# Nanobody design against a cystatin domain-containing protein from Leuciscidae

Target sequence: MTTEKQMPGGWSTEKPVTDEVENMCIKVANQAGVHFDVFIPKTYRHQTVAGRNFLVKVKVAEDDKYLHAMIFQAPSEGGKLTVKGVQYPKSNKDPLVPF

Starting nanobody, numbered sequentially along the chain: QVQLVESGGGLVQAGDSLRLSCAASGRTSSLYTMGWFRQALGKEREFVAVISGSGGRTYYTDSVKGRFTISRDNAKNTVYLQMNSLKPEDTAVYYCARDIILIINEDNEIYAVAYWGQGTQVTVSS

Predicted complex (target, then binder):
């Protein structure tokens, strides 16, 4: 059993995406203007700031090809999602490290 | 090693058309996104058009919508850019790109590209 602990400005441990995080990724992907042929969010880490930062590992091909995305959610209810950056290409074994 | 070879650039007059081609070589184990970027003298390289691995999804920068068409022939591992109604502001070096992630936020755009071609010059005189 894991209790999530975060210090202010700290990042959570890596964990499987929830329905909420997956839906967040889908909304962001639709904003991108190019739909991926494969788009499967796998794991994430989050950080509480003024708003929320999400670092998400997303499978984007049938082979060992992933992206790491930094997504910011603004502090308001239903907060606006902004992709702060991406790292690509990544493999499944690459650690999910804030950037 | 992946190599991208562009062709079809040249000097044309405003209103003319050109078709750029980019043949990709090298090993691949999956379909990959391909596209075109351009860089005018003294400017940053910018996104022009992107096509998904299957060819079913395309996206264009606003300034070329309705004039440029991206397409691909996966049997030939080749992507094309049909450029119609060319304008002097289309003058740039055009770069083929493969294995592209493009994300358009409301306030910015972000891209990552695994492989670039050498570029082909397109010059549009008035």
């Amino acid at each position: 059993m894991t209790t999530e602990k975060q210090m202010p400005g700290g990042w959570s441990t890596e964990k499987p995406v929830t329905d909420e995080v997956e839906n967040m990724c889908i909304k962001v992907a639709n904003q991108a203007g190019v739909h991926f042929d494969v788009f499967i969010p796998k794991t994430y880490r989050h950080q509480t700031v003024a708003g929320r930062n999400f670092l998400v590992k997303v499978k984007v091909a049938e082979d060992d090809k992933y992206l790491h995305a930094m997504i910011f959610q603004a502090p308001s209810e239903g907060g606006k999602l902004t992709v702060k950056g991406v790292q690509y290409p990544k493999s499944n074994k690459d650690p999910l490290v804030p950037f | 090693q992946v190599q991208l070879v562009e062709s079809g650039g040249g000097l044309v007059q405003a209103g003319d058309s050109l078709r750029l081609s980019c043949a990709a070589s090298g090993r691949t184990s999956s379909l990959y996104t391909m596209g075109w970027f351009r860089q005018a003298l003294g400017k940053e390289r910018e996104f022009v058009a992107v096509i998904s691995g299957s060819g079913g999804r395309t996206y264009y920068t606003d300034s070329v919508k309705g004039r440029f068409t991206i397409s691909r022939d996966n049997a030939k591992n080749t992507v094309y850019l049909q450029m119609n109604s060319l304008k002097p502001e289309d003058t740039a070096v055009y770069y083929c790109a493969r294995d592209i992630i493009l994300i358009i936020n409301e306030d910015n755009e972000i891209y990552a590209v695994a492989y670039w071609g050498q570029g082909t010059q397109v010059t549009v005189s008035s």

All structures and outcomes described here are computed predictions, and none is an experimental measurement.

## Ile103→Phe

Ile103→Phe, in the binder's CDR3, is expected to help greatly. Isoleucine touches only Ala32 and Val83 of the target. Phenylalanine keeps both and also reaches helical Val28, loop residue Phe36, and strand residues Leu67 and Val86. The larger ring probably fills a hydrophobic pocket that isoleucine leaves partly empty. This candidate becomes the template, the design on which further replacements are made.

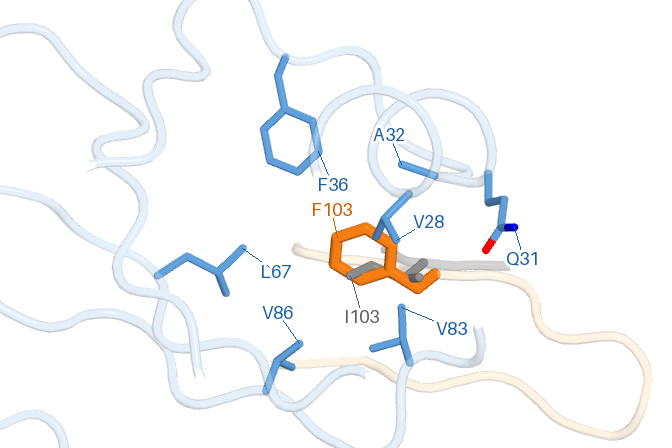
Ile103→Phe among target Val28, Ala32, Phe36, Leu67, Val83 and Val86, with the old side chain gray, the new one orange and the target blue. Only one of the repeated predictions is pictured each time, with dashes for its possible hydrogen bonds; the description keeps to bonds found in a majority of the models.

## Tyr32→Arg, Ser52→Glu and Asp99→Glu

Together, Tyr32→Arg, Ser52→Glu and Asp99→Glu are expected to help. In CDR2, Ser52 has no stable partner, whereas glutamate lies against target Val34 and His35 and hydrogen-bonds to the His35 backbone. Glu99 preserves the aspartate's salt bridge to target Lys65 and hydrogen bond to Tyr88, and its longer chain also rests against the lysine. Arg32, in CDR1, only grazes target Asp63. No single replacement can be credited, and all three enter the template.

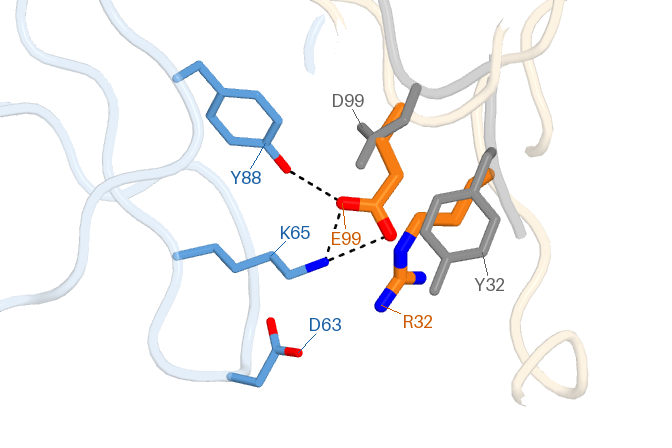
Asp99→Glu and Tyr32→Arg with target Asp63, Lys65 and Tyr88.

## Leu102→Val

The CDR3 replacement Leu102→Val is expected to hurt. Leucine contacts target Val34 and shares a backbone hydrogen bond with it. With valine, both interactions move to Gly33, and the binder's Phe103 loses target Leu67. A side chain that branches close to the backbone may suit this stretch less well, so leucine stays.

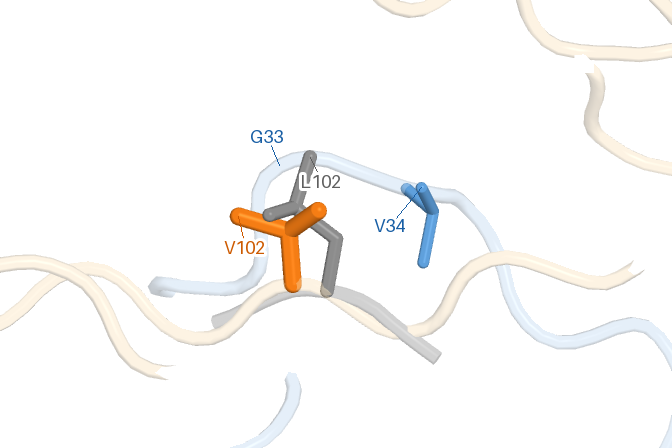
Leu102→Val beside target Gly33 and Val34.

## Phe103→Met, Ile104→Leu and Tyr111→Gly

Combining Phe103→Met, Ile104→Leu and Tyr111→Gly in CDR3 is expected to hurt badly. The candidate has no reliable placement on the target, so its contacts cannot be read. In the template, Phe103 fills the pocket, Ile104 bonds to target Ala32 backbone to backbone, and Tyr111 skims Val86. Losing the pocket's ring is a plausible cause, though glycine could also loosen the loop.

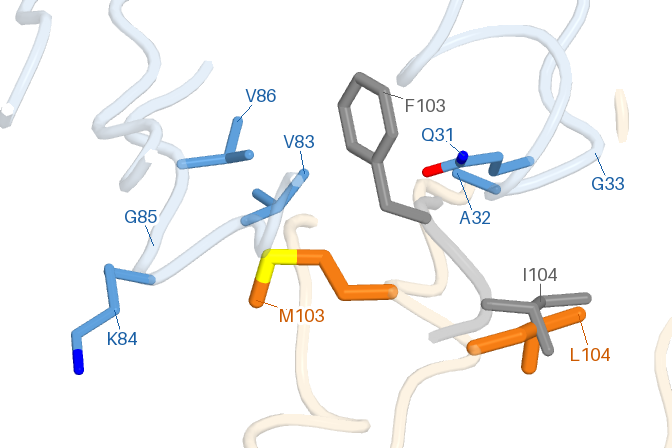
Phe103→Met and Ile104→Leu with target Gln31 to Gly33 and Val83 to Val86.

## Glu52→Ser, Ile101→Leu and Asn105→Thr

A large loss is expected from Glu52→Ser, Ile101→Leu and Asn105→Thr. Again the binding position is uncertain. The replacements remove the glutamate that bonds to target His35, reshape the side chain lying on Phe36, Leu67 and Tyr88, and shorten the residue that bonds to the Val83 backbone. Any of these might matter.

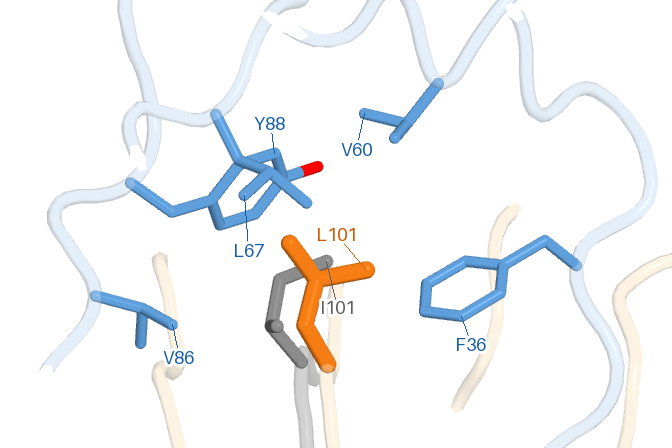
Ile101→Leu with target Phe36, Val60, Leu67, Val86 and Tyr88.

## Arg57→Lys, Phe103→Glu and Ala114→Val

Arg57→Lys, Phe103→Glu and Ala114→Val are expected to hurt severely, and no dependable complex emerges. In the template, Arg57 hardly reaches target His35, while Ala114 sits against Tyr88 and Pro89. Glu103 is the likeliest culprit, since burying a carboxylate among hydrophobic side chains is costly, but it is not tested alone.

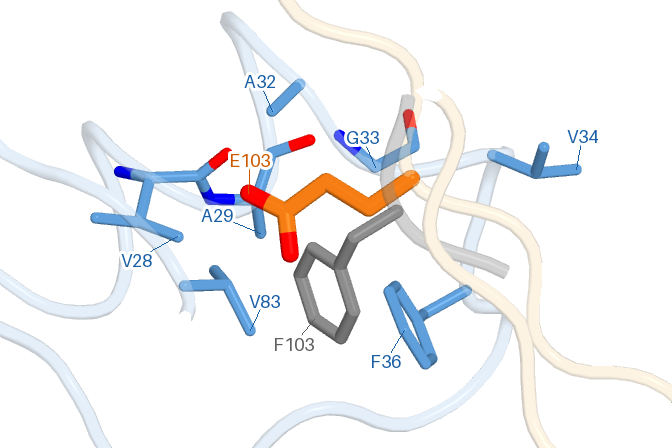
Phe103→Glu, laid onto the template's pose, with target Val28, Ala32, Phe36 and Val83.

## Ala112→Gly

Ala112→Gly, in CDR3, is expected to make little difference. Alanine's methyl group rests on target Tyr88, whereas glycine only brushes Val86 and Tyr88. The binder's Glu99 also loses its close packing with Lys65 and Tyr88. These contacts appear dispensable, but with no clear gain the template keeps alanine.

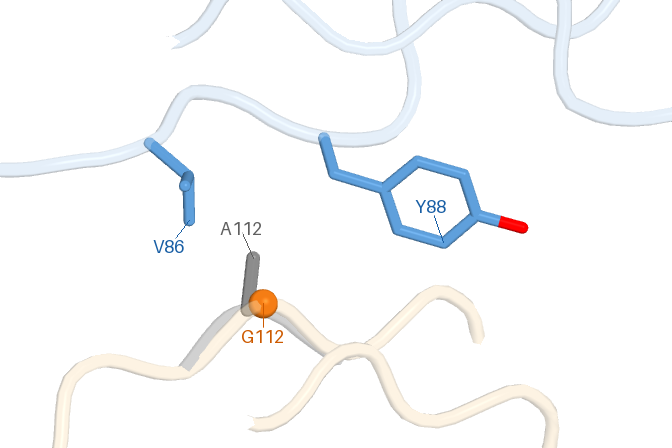
Ala112→Gly near target Val86 and Tyr88.

## Phe103→Ile

The reversion Phe103→Ile is expected to hurt. Position 103 again reaches only target Ala32 and Val83, giving up Val28, Gly33, Phe36, Leu67 and Val86. The binder's Tyr59 picks up a hydrogen bond to the Gly33 backbone, which evidently does not compensate. This single replacement supports the value of the ring, which stays.

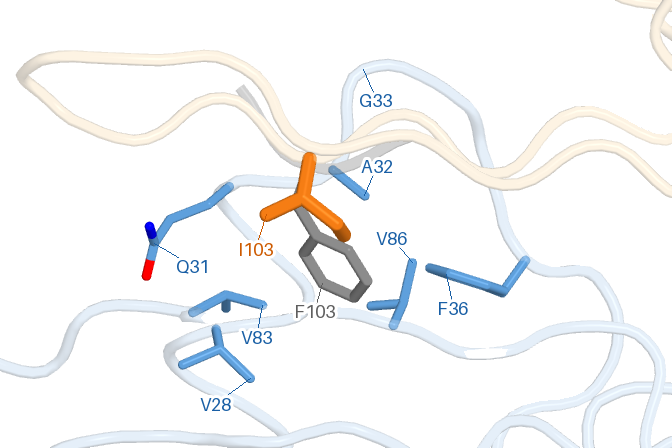
Phe103→Ile with target Val28, Ala32, Phe36, Val83 and Val86.

## Ser54→Lys, Ile101→Val and Ala114→Val

With Ser54→Lys, Ile101→Val and Ala114→Val, the changes are expected to hurt. Lys54 in CDR2, like the serine, scarcely meets target Asp37, and Val114 keeps alanine's partners, Tyr88 and Pro89. Val101 holds target Leu67 and Tyr88 but no longer reaches Phe36. That shortfall may explain the loss, although the other replacements could contribute.

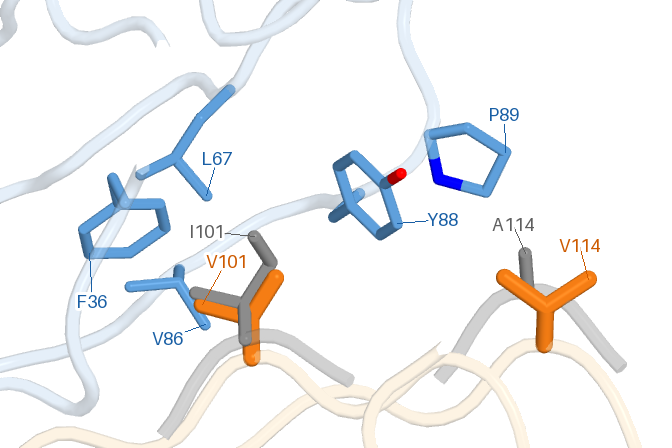
Ile101→Val and Ala114→Val with target Phe36, Leu67, Tyr88 and Pro89.

## Leu102→Ile

Leu102→Ile is expected to hurt. As with valine, the backbone bond and side-chain contact move from target Val34 to Gly33, and the binder's Ile104 gains a backbone bond to Gln31. Isoleucine is the same size as leucine, which points to branching at the β-carbon as the likely problem. Leucine is retained.

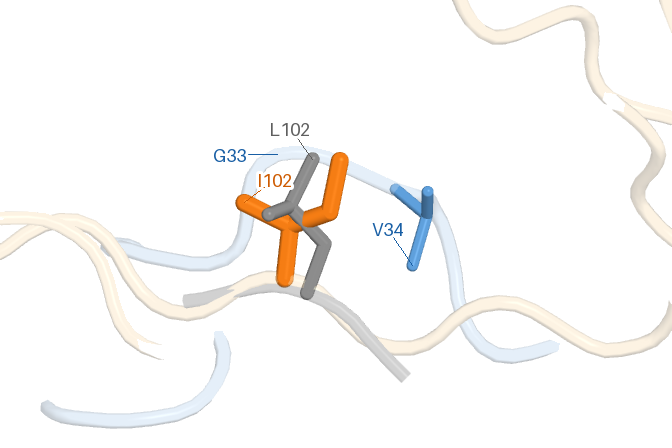
Leu102→Ile beside target Gly33 and Val34.

## Ala112→Tyr

Ala112→Tyr is expected to hurt a great deal. Alanine fits against target Tyr88, but with tyrosine the binder finds no convincing position. Since glycine is tolerated, the simplest inference is that this spot lacks room for a ring.

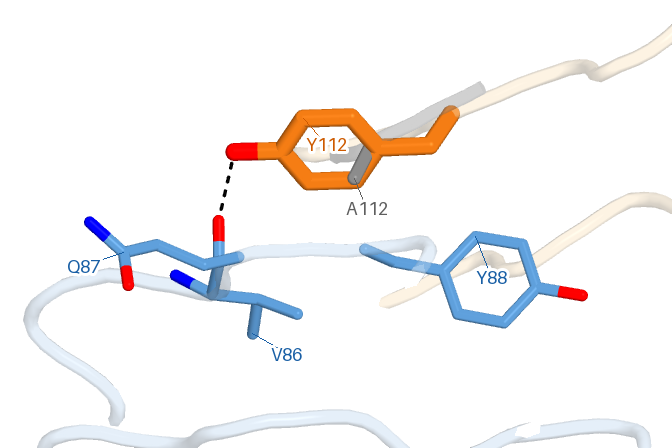
Ala112→Tyr with target Val86, Gln87 and Tyr88.

## Phe103→Leu, Ile104→Val and Tyr115→Leu

The set Phe103→Leu, Ile104→Val and Tyr115→Leu is expected to hurt considerably. Leu103 still meets target Val28, Ala32, Phe36 and Val83, but misses Gly33, Leu67 and Val86. Val104 lacks the backbone bond to Ala32, and Leu115 loses tyrosine's faint contact with Lys65. An underfilled pocket probably contributes, though the effects cannot be separated.

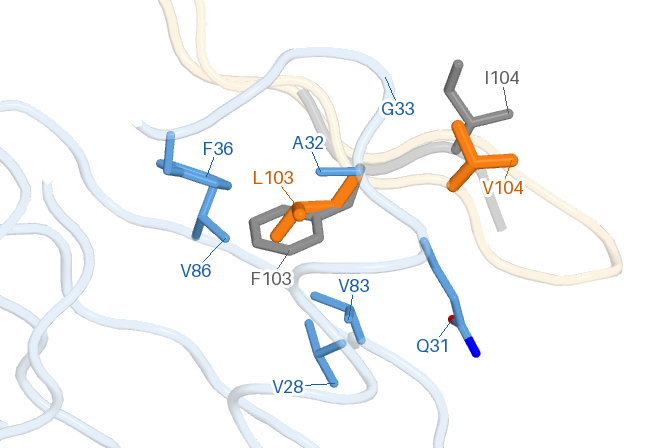
Phe103→Leu and Ile104→Val with target Val28, Gln31 to Gly33, Phe36, Val83 and Val86.

## Leu102→Pro

From Leu102→Pro, a large loss is expected. Proline touches target Ala32 and Val34, but the backbone hydrogen bond disappears, and the binder's Phe103 loses Ala32. Proline has no amide hydrogen and restricts the backbone, either of which could spoil the pairing with this target loop.

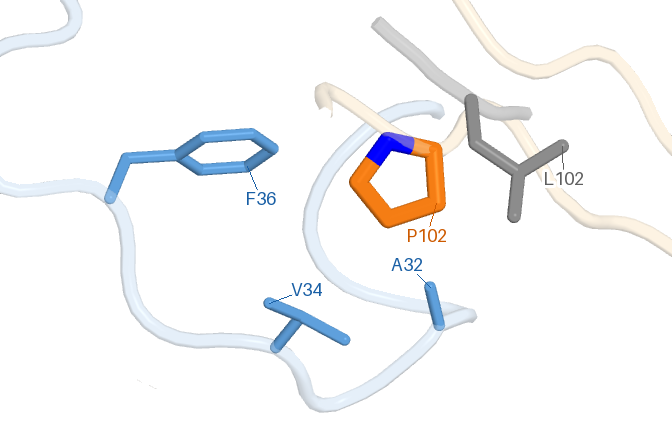
Leu102→Pro with target Ala32, Val34 and Phe36.

## Thr33→Ser, Glu106→Asp and Ala112→Gly

Thr33→Ser, Glu106→Asp and Ala112→Gly are jointly expected to help. In CDR1, Ser33 lightly touches target Val34, where threonine has no lasting contact. Asp106 keeps the salt bridge to target Lys80 with a shorter chain, and Gly112 again eases away from Tyr88. The binder's Leu102 shifts from Val34 to Gly33, so that shift is not harmful in itself.

The contacts offer no clear reason for the gain. Gly112 alone is about neutral, which suggests a role for the other replacements or for the combination. This candidate becomes the template.

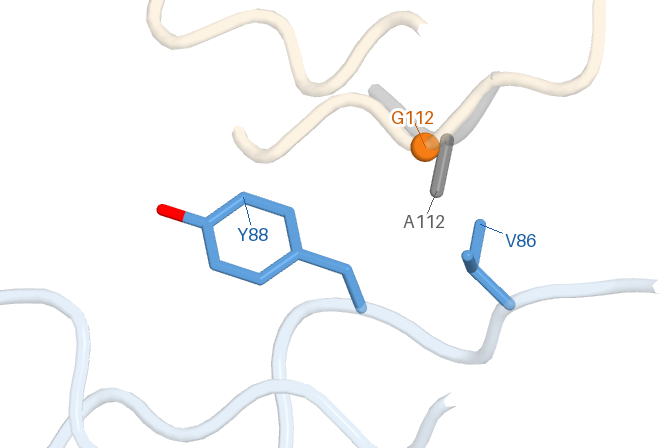
Ala112→Gly with target Val86 and Tyr88.

## Glu99→Asp, Ile110→Tyr and Tyr111→Gln

In CDR3, Glu99→Asp, Ile110→Tyr and Tyr111→Gln are expected to hurt substantially. Tyr110 extends isoleucine's contact with target Gly85 and Val86 to Val83 and Lys84, and bonds to the Lys84 backbone. However, Asp99 keeps the Lys65 salt bridge without the Tyr88 hydrogen bond, and Gln111 leaves Val86. The binder's Asp106 also loses its bridge to Lys80, and its Arg32 approaches the like-charged Lys65. These costs seem to outweigh the broader strand contact.

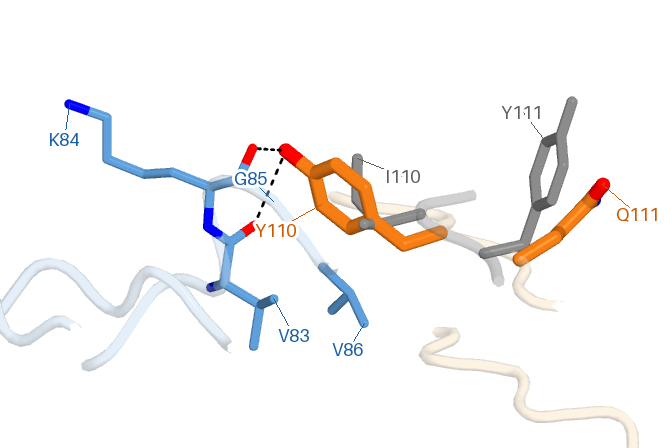
Ile110→Tyr and Tyr111→Gln with target Val83 to Val86.

## Tyr59→Pro, Phe103→Tyr and Tyr115→Leu

Tyr59→Pro, Phe103→Tyr and Tyr115→Leu are expected to hurt greatly. Tyr103 hydrogen-bonds to the backbone of target Val28 and gains Gln31, but loses Phe36 and Leu67, suggesting that its hydroxyl repositions the ring. Pro59, like the tyrosine, only skims target Gly33, and Leu115 drifts from Lys65. Proline could also distort the binder, so Tyr103 may not be solely responsible.

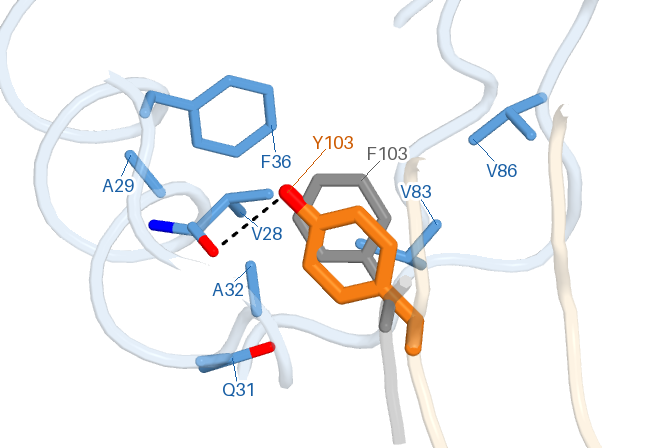
Phe103→Tyr with target Val28, Gln31, Ala32, Phe36, Val83 and Val86.

## Glu52→Ser, Glu99→Leu and Leu102→Ala

Severe harm is expected from Glu52→Ser, Glu99→Leu and Leu102→Ala. The model cannot place this candidate with any certainty. It lacks the carboxylates that engage target His35, Lys65 and Tyr88, as well as most of the side chain beside Gly33. Their individual costs are unknown.

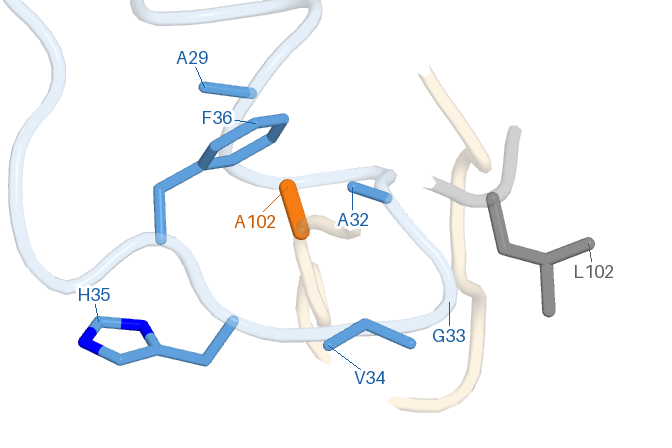
Leu102→Ala, laid onto the template's pose, with target Ala29 and Ala32 to Phe36.

## Tyr59→Leu

Tyr59→Leu, in CDR2, is expected to hurt badly. Leucine actually sits more firmly against target Gly33 than tyrosine does, so the contacts do not explain the result. Tyrosine may support the binder's own structure, and it stays.

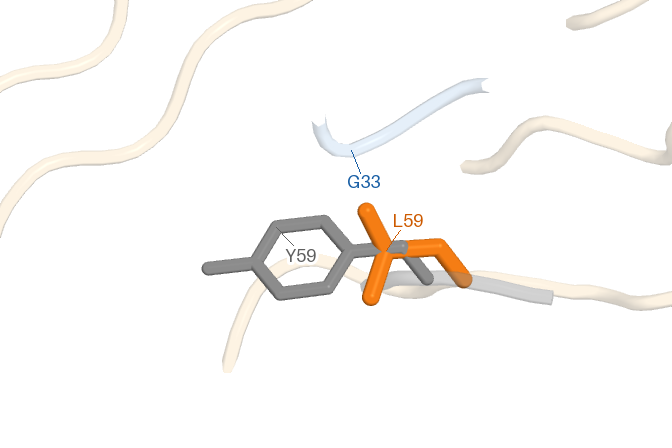
Tyr59→Leu beside target Gly33.

## The final design

The best design is the template completed by Thr33→Ser, Glu106→Asp and Ala112→Gly. It also carries Tyr32→Arg, Ser52→Glu, Asp99→Glu and Ile103→Phe. It is predicted to be far better than the start, with a confidently modelled interface.

Final sequence: QVQLVESGGGLVQAGDSLRLSCAASGRTSSLRSMGWFRQALGKEREFVAVIEGSGGRTYYTDSVKGRFTISRDNAKNTVYLQMNSLKPEDTAVYYCAREIILFINDDNEIYGVAYWGQGTQVTVSS

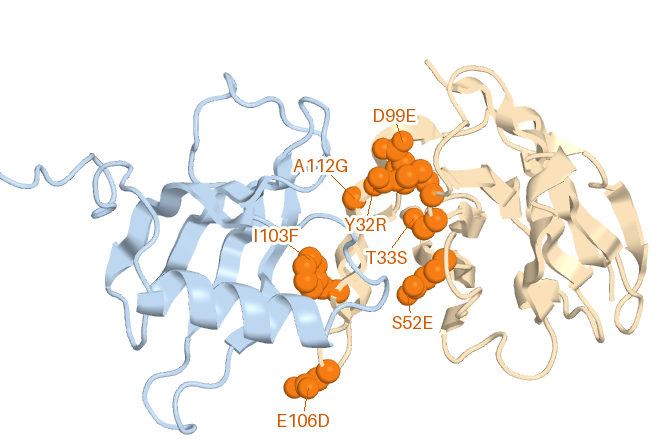
The final complex, with the target pale blue, the binder pale orange and side chains that differ from the start as orange spheres.

## What the target wants from a binder

The predictions favor a hydrophobic core supplied by CDR3. The strongest evidence is for phenylalanine at binder position 103, in the pocket formed by target Val28, Ala32, Phe36, Leu67, Val83 and Val86. Beside it, the favored design has Ile101 against target Phe36, Leu67 and Tyr88, Leu102 pairing its backbone with the Gly33–Val34 loop, and Ile110 on Gly85 and Val86.

Around that core, the predictions favor acidic binder residues: Glu99 for target Lys65 and Tyr88, Asp106 for Lys80, and Glu52 for the His35 backbone. The binder's Asn105 adds a bond to the Val83 backbone. These preferences are less certain because they come from combined replacements.

The predictions argue against β-branched residues or proline at binder position 102, a bulky residue at 112, and replacing Tyr59 despite its faint contact. Every candidate that gives up Phe103, whether for an aliphatic, charged or hydroxyl-bearing side chain, is expected to fare worse.